Q: The target is an ACT domain-containing protein from an Alphaproteobacteria bacterium.

Target sequence: MSQFAATVADDNSPATSCFFVHARAEAGVIPRVLELFAKRGLVPTAWRSATSGPDHAMLTIDIRMRGLGSEATDYIAACLRQIVNVEAVLTTQVNATG

Starting nanobody, numbered sequentially along the chain: QVQLVESGGGLVQAGGSLRLSCTASGRTSSITILAWFRQAPGKEREFLATVKVSNGSKYYMDSVKGRFTISRDKGKNTVYLQMDSLKPEDTAVYYCTALDVKEGRGQYWGQGTQVTVSS

Predicted starting complex, target first:
Amino acid sequence: MSQFAATVADDNSPATSCFFVHARAEAGVIPRVLELFAKRGLVPTAWRSATSGPDHAMLTIDIRMRGLGSEATDYIAACLRQIVNVEAVLTTQVNATG
Amino acid sequence: QVQLVESGGGLVQAGGSLRLSCTASGRTSSITILAWFRQAPGKEREFLATVKVSNGSKYYMDSVKGRFTISRDKGKNTVYLQMDSLKPEDTAVYYCTALDVKEGRGQYWGQGTQVTVSS
């Protein structure tokens, strides 16, 4: 049963979900992405956005969120993919929280 | 479902080149995005590059732009990462990922291939 206590301690370091959003650089995208997290009571742990590509027409948003399971991560990613001008959302989970 | 197998990793000297391959098998007809990530020891998994299946559009993170090239052979369901001018900080496990357009759990990962760049 001491393994259970160690497992619980490991489980208390929840994975960080990373979302990599690729979108057209349209002003409404960032607010819509943020609203999706806000309406679920979620505050991204980290956020970075930048325009890139020809004529700065591409927008990339790198989002981190602690404490999501893989199922919640996939659900949020699917919701993000439905936002107008979002062209792709890729995700990963990391073993350690940052 | 979809299975991804990376290959082409190995040991290379700084300034050298490697070409990584990732072959997708299974239900591949609905894959829309193929991408490469990497994870260096003690660091978080890092996004590198994507290619859209529908039109071949490519995107690169600034850290690898100009040194790495993503490409695709649609006849073989294979995506490549050509890595030139390699540096020791490129040492990592490189992962392929594929995005299926279906809602929910549509992103698949390979098991990774090790790249080690020695100085």
């Amino acid at each position: 049963m001491s393994q259970f206590a160690a497992t619980v301690a490991d489980d208390n370091s929840p994975a960080t979900s990373c979302f990599f959003v690729h979108a057209r650089a349209e002003a409404g995208v960032i607010p819509r992405v943020l609203e999706l997290f806000a309406k679920r009571g979620l505050v991204p742990t980290a956020w970075r956005s930048a325009t890139s590509g020809p004529d700065h027409a591409m927008l990339t948003i790198d989002i981190r969120m602690r404490g999501l399971g893989s199922e919640a991560t996939d659900y949020i990613a699917a919701c993000l993919r439905q936002i107008v001008n979002v062209e792709a959302v890729l995700t990963t989970q990391v073993n350690a929280t940052g | 479902q979809v299975q991804l197998v990376e290959s082409g990793g190995g040991l290379v000297q700084a300034g050298g080149s490697l070409r990584l391959s990732c072959t997708a098998s299974g239900r591949t007809s609905s894959i829309t995005i193929l991408a490469w990530f990497r994870q260096a020891p003690g660091k978080e998994r890092e996004f590198l590059a994507t290619v859209k299946v529908s039109n071949g559009s490519k995107y690169y993170m600034d850290s690898v732009k100009g040194r790495f090239t993503i490409s695709r052979d649609k006849g073989k369901n294979t995506v490549y990462l050509q890595m030139d001018s390699l540096k020791p900080e490129d040492t990592a496990v490189y992962y392929c990922t594929a995005l299926d357009v279906k809602e929910g759990r549509g992103q698949y990962w390979g098991q990774g291939t090790q790249v080690t760049v020695s100085s």

A: Every structure and effect described here comes from computer prediction rather than measurement.

Q: What does E103I+Q107L do? In the binder's CDR3, Glu103 has no steady contact, while Gln107 lies against target Leu90 and Thr91 and hydrogen-bonds to Thr91, including its backbone.

A: Predicted affinity falls sharply, and no reliable binding position emerges. Leucine's side chain cannot make those hydrogen bonds, a plausible cause, though Glu103 changes too. The starting design remains the parent.

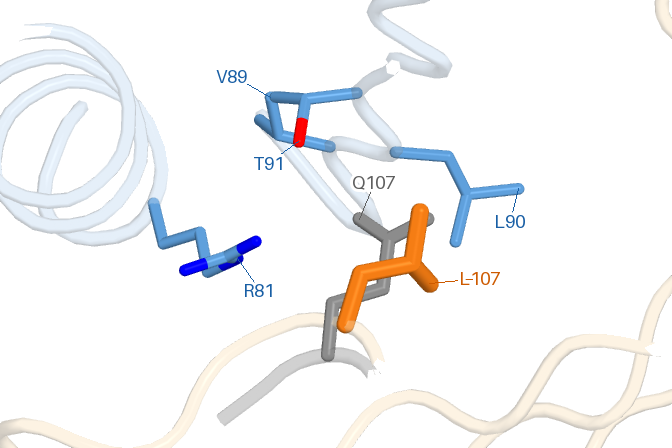
Q107L laid onto the parent's pose near target Leu90 and Thr91, with the old side chain gray, the new one orange and the target's residues blue. Here and below, any dashes link polar atoms that lie close in one sampled model; only those that persist from model to model count as bonds in the text.

Q: And I33A+K102G? The binder's Ile33, in CDR1, rests on target Ala88 and Leu90; its Lys102, in CDR3, has no lasting contact.

A: Predicted affinity rises, and this variant becomes the parent. Ala33 only grazes Ala88, and Gly102 stays free. The binder shifts: its Thr50 now meets target His22 and Leu90, and its Lys52 packs against Glu87, while its Arg45 leaves Thr92. Less bulk may allow a better fit, but neither mutation can be credited alone.

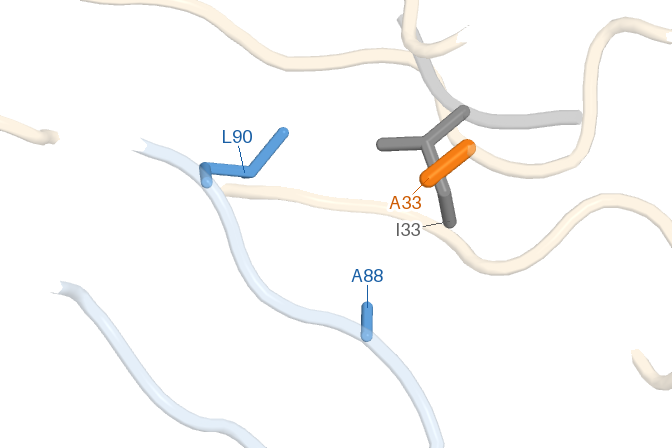
I33A beside target Ala88 and Leu90.

Q: What about S57R, in CDR2, where the serine just brushes target Glu87?

A: It raises predicted affinity and is carried forward. Arg57 reaches target Met58 and forms a salt bridge with Glu87. These gains apparently outweigh having the target's positive Arg24 nearby.

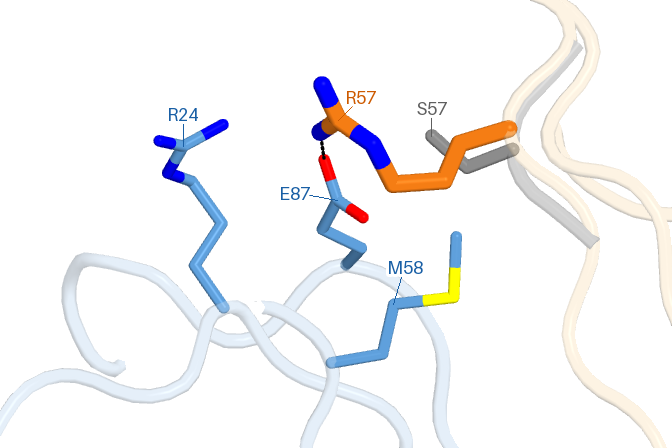
S57R with target Arg24, Met58 and Glu87.

Q: How does N55L+Y59F fare? In CDR2, Asn55 hydrogen-bonds to target Glu87. Tyr59 contacts target His22, Ala23, Met58 and Glu87, with hydrogen bonds to Glu87 and the Ala23 backbone.

A: Predicted affinity falls a long way, so the parent stays. Leu55 holds no contact, and Phe59 keeps only His22 and Met58. Both positions lose their polar groups, which probably leaves Glu87 short of partners.

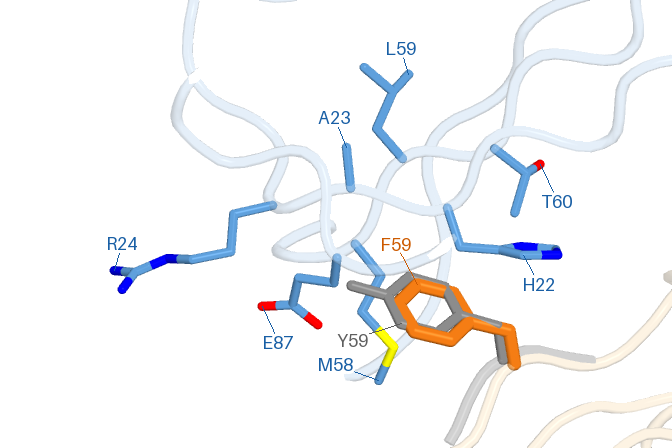
Y59F near target His22, Ala23, Met58 and Glu87.

Q: What happens with N55D+K58N? The binder's Asn55 bonds to target Glu87, and its Lys58 lightly touches the target's Met58.

A: The pair lowers predicted affinity and is dropped. Asn58 touches just as lightly, Asp55 loses the bond, and binder Tyr59 stops packing against Ala23. Aspartate may be repelled by Glu87, though its effect is not isolated.

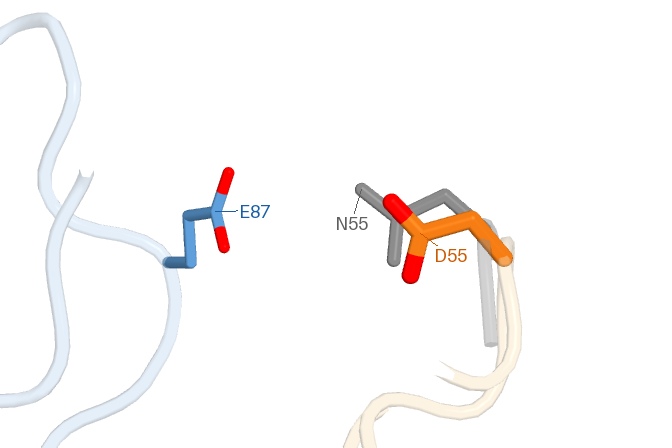
N55D beside target Glu87.

Q: And A33S+N55T, replacing the alanine that grazes target Ala88 and the asparagine bonded to Glu87?

A: Predicted affinity holds about level, and the parent is kept. Ser33 skims Glu87 and Ala88, while Thr55 has no steady partner. The Asn55 bond therefore seems dispensable, unless the serine compensates.

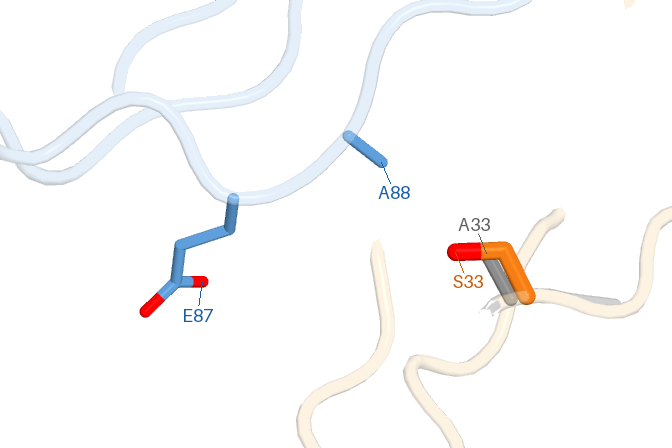
A33S with target Glu87 and Ala88.

Q: What does R57F do? The arginine lies on target Met58 and pairs with Glu87, close to Arg24.

A: Predicted affinity falls steeply, and Arg57 stays. Phe57 makes only glancing contact with Arg24 and Glu87. Binder Lys52 picks up a salt bridge to Glu87, but Asn55 and Tyr59 each lose a hydrogen bond and Thr50 leaves His22. The arginine appears to support its neighbors' contacts as well as its own.

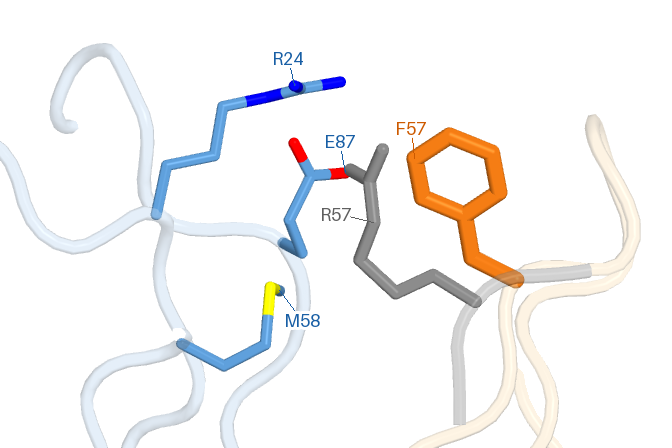
R57F near target Arg24, Met58 and Glu87.

Q: What about Y59H alone, at the tyrosine that lies against target His22 and Met58 and bonds to Ala23 and Glu87?

A: Predicted affinity falls, so the tyrosine remains. His59 keeps the packing on His22 and Met58 but neither hydrogen bond. Although polar, it is probably too short to reach where the hydroxyl does.

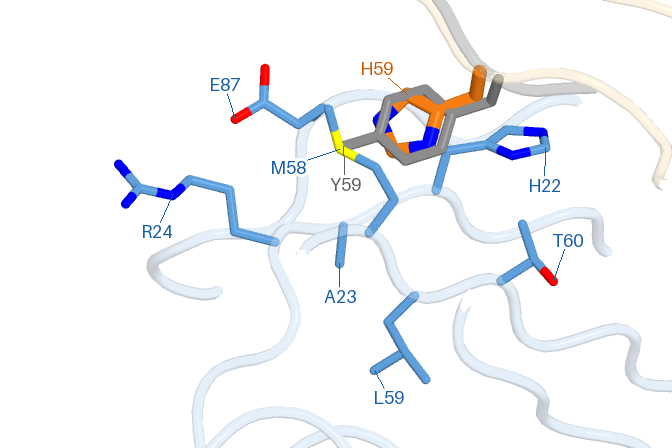
Y59H with target His22, Ala23, Met58 and Glu87.

Q: How does T50F+N55Y fare? In CDR2, Thr50 sits on target His22 and Leu90, and Asn55 bonds to Glu87.

A: This variant is set aside because predicted affinity falls. Phe50 adds a contact with Ala88, and Tyr55 finds no partner. Binder Tyr59 gains Thr60 but loses Met58 and Ala23, including the backbone bond, suggesting that the added bulk displaces it.

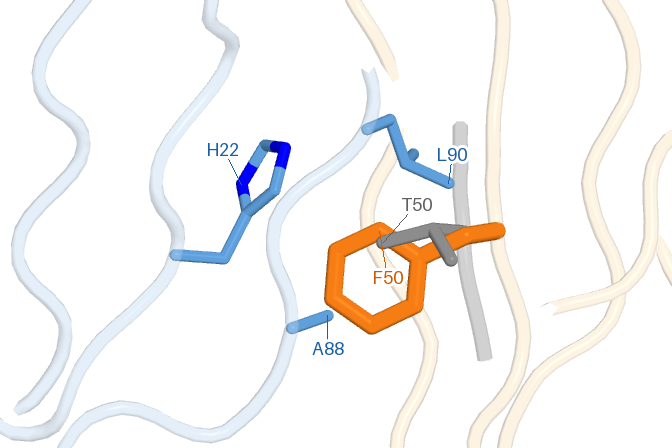
T50F beside target His22, Ala88 and Leu90.

Q: And L99Y, in CDR3, where the leucine leans on target Arg81?

A: Predicted affinity is essentially unchanged, and the parent stands. Tyr99 keeps the contact and adds a hydrogen bond to Arg81. Such a bond may gain little if it merely replaces bonds to water.

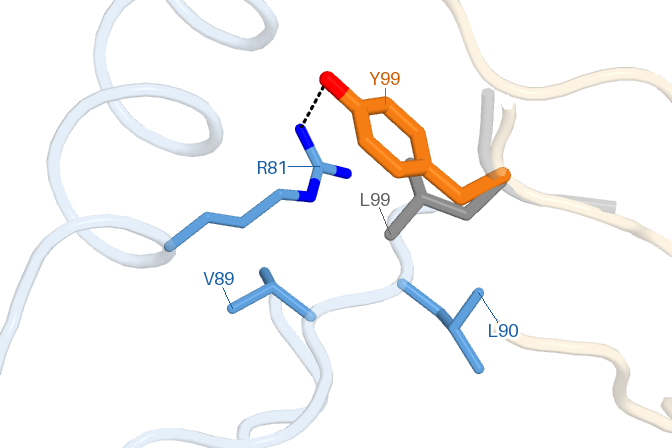
L99Y near target Arg81, Val89 and Leu90.

Q: What comes of K58I+R105Q? The binder's Lys58 brushes target Met58, and its Arg105, in CDR3, has no steady contact in this parent.

A: Predicted affinity hardly moves, so neither is adopted. Ile58 still only brushes Met58, and Gln105 remains free. Both positions appear peripheral.

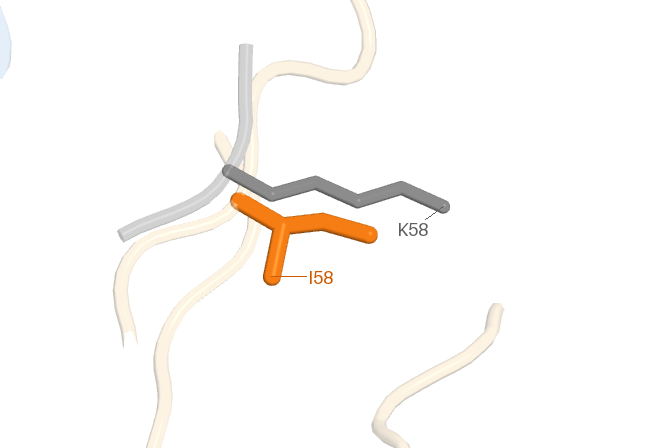
K58I, with no target residue close enough to be drawn.

Q: What about R57L+Y59V? Both old residues contact target Met58 and Glu87, and Tyr59 also engages His22 and Ala23.

A: Predicted affinity falls, leaving the parent in place. Leu57 packs against Met58 and Glu87, while Val59 reaches only His22. Binder Lys52 forms a salt bridge with Glu87, but Asn55 loses its bond there. Nonpolar packing seems a poor substitute for the original polar contacts.

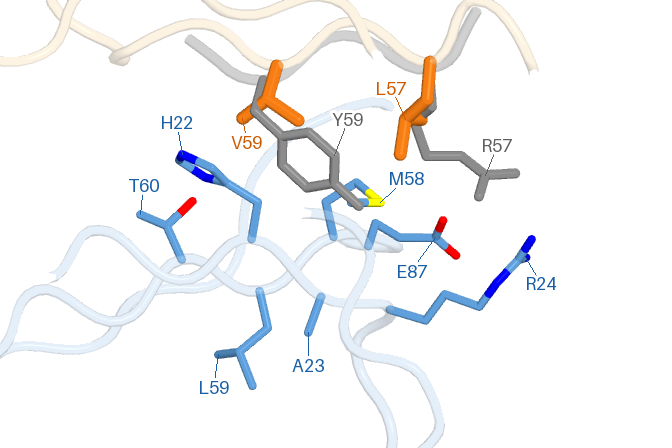
R57L+Y59V with target His22, Ala23, Met58 and Glu87.

Q: What does L99I do at the leucine resting on target Arg81?

A: Predicted affinity rises, making this the new parent. Ile99 keeps Arg81 and also reaches Leu90. Branching closer to the backbone probably puts nonpolar surface where that target leucine can meet it.

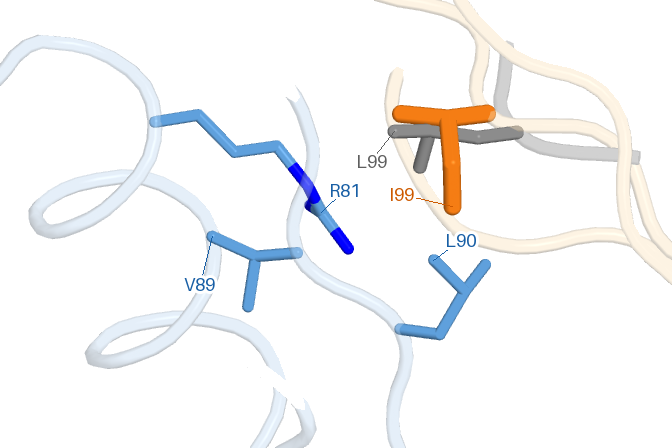
L99I near target Arg81, Val89 and Leu90.

Q: And N55G+Y59N? Both old residues hydrogen-bond to target Glu87, and Tyr59 also holds His22, Ala23 and Met58.

A: Predicted affinity falls, and the pair is discarded. Gly55 has no steady contact, and Asn59 touches only His22. The result fits a need for tyrosine's reach, though glycine could also loosen the loop.

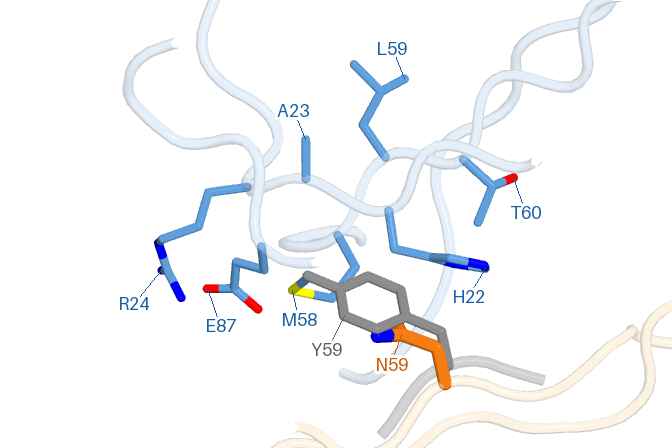
Y59N with target His22, Ala23, Met58 and Glu87.

Q: How does L34M+K52V fare? Leu34, in CDR1, has no lasting target contact. Lys52, in CDR2, lies against target Glu87 and bonds to its backbone.

A: Predicted affinity rises, and both mutations join the parent. Met34 stays off the target, and Val52 packs against Glu87 without the bond. Binder Thr50 gains a hydrogen bond to His22, Tyr59 trades packing on Ala23 for Thr60, and Phe47 leaves Leu90. The loop may settle better, but the contacts don't reveal which mutation is responsible.

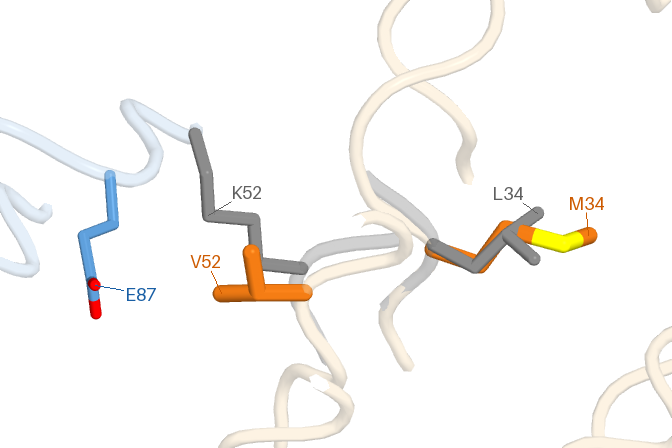
L34M+K52V with target Glu87.

Q: What about Y59A+Q107L? Tyr59 now lies on target His22, Met58 and Thr60, still bonded to Ala23 and Glu87. Gln107 contacts Leu90 and bonds to Thr91.

A: A large fall in predicted affinity leaves the parent unchanged, and the variant has no dependable pose. It removes two sets of hydrogen bonds at once, so their shares of the loss cannot be separated.

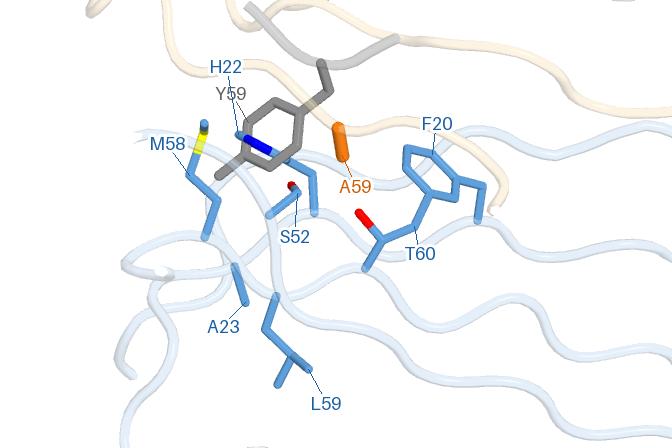
Y59A near target His22, Ala23, Met58 and Thr60.

Q: And Y59Q alone, replacing the same tyrosine, with its bonds to target Ala23 and Glu87?

A: Predicted affinity falls, and the mutation is not kept. Gln59 touches His22 and Thr60 but loses Met58 and both bonds. Binder Thr50 also loses its bond to His22, and Arg57 its packing on Glu87. A flexible amide apparently cannot stand in for a rigid ring tipped with a hydroxyl.

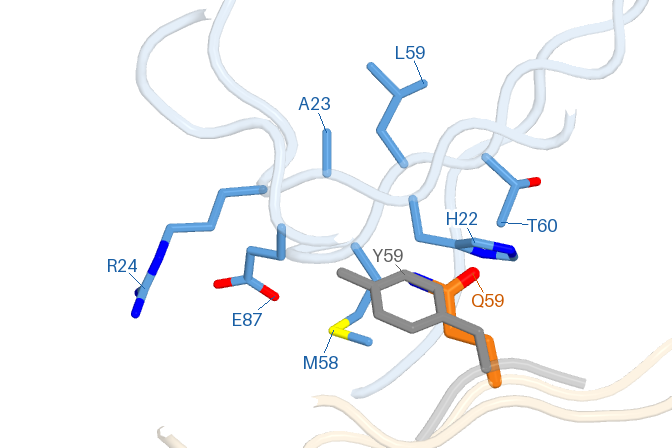
Y59Q with target His22, Ala23, Thr60 and Glu87.

Q: Which design comes out best?

A: The one carrying I33A+L34M+K52V+S57R+L99I+K102G. Its predicted affinity is far above the start's, and its interface is modelled with confidence.

Final sequence: QVQLVESGGGLVQAGGSLRLSCTASGRTSSITAMAWFRQAPGKEREFLATVVVSNGRKYYMDSVKGRFTISRDKGKNTVYLQMDSLKPEDTAVYYCTAIDVGEGRGQYWGQGTQVTVSS

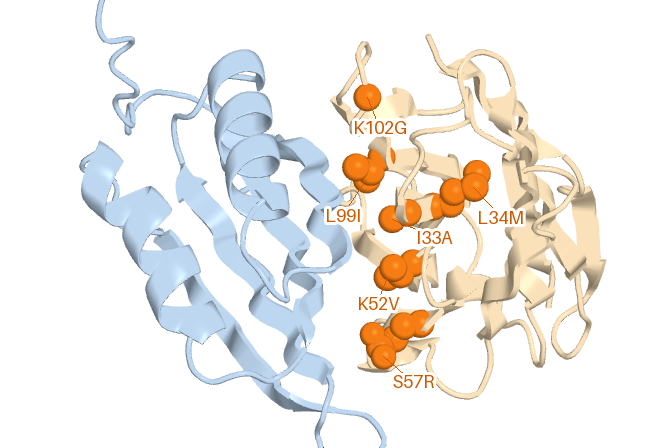
The whole final complex, with the target pale blue, the binder pale orange and side chains that differ from the start as orange spheres.

Q: What does this target want from a binder?

A: The predictions favor nonpolar cover over the target's strands, with well-placed polar contacts alongside. The binder's Phe37 and Phe47 cover target Phe20, while Ala35, Phe37, Thr50 and Ile99 gather around Leu90. At binder position 99, isoleucine does better than leucine, and tyrosine adds nothing evident.

Target Glu87 is best served by a positive Arg57 and by Tyr59, whose ring packs against His22 and whose hydroxyl appears to supply the bonds to Glu87 and Ala23. Binder Gln107 bonds to Thr91 and Glu44 pairs with Arg64, though neither is tested alone. Compact residues at binder positions 33 and 52 are favored, each as part of a double mutation.

The predictions argue against replacing Tyr59 or making position 57 nonpolar. With less certainty, since these come only in pairs, they also disfavor leucine at 107, a bulky ring at 50, and an acidic or large side chain at 55.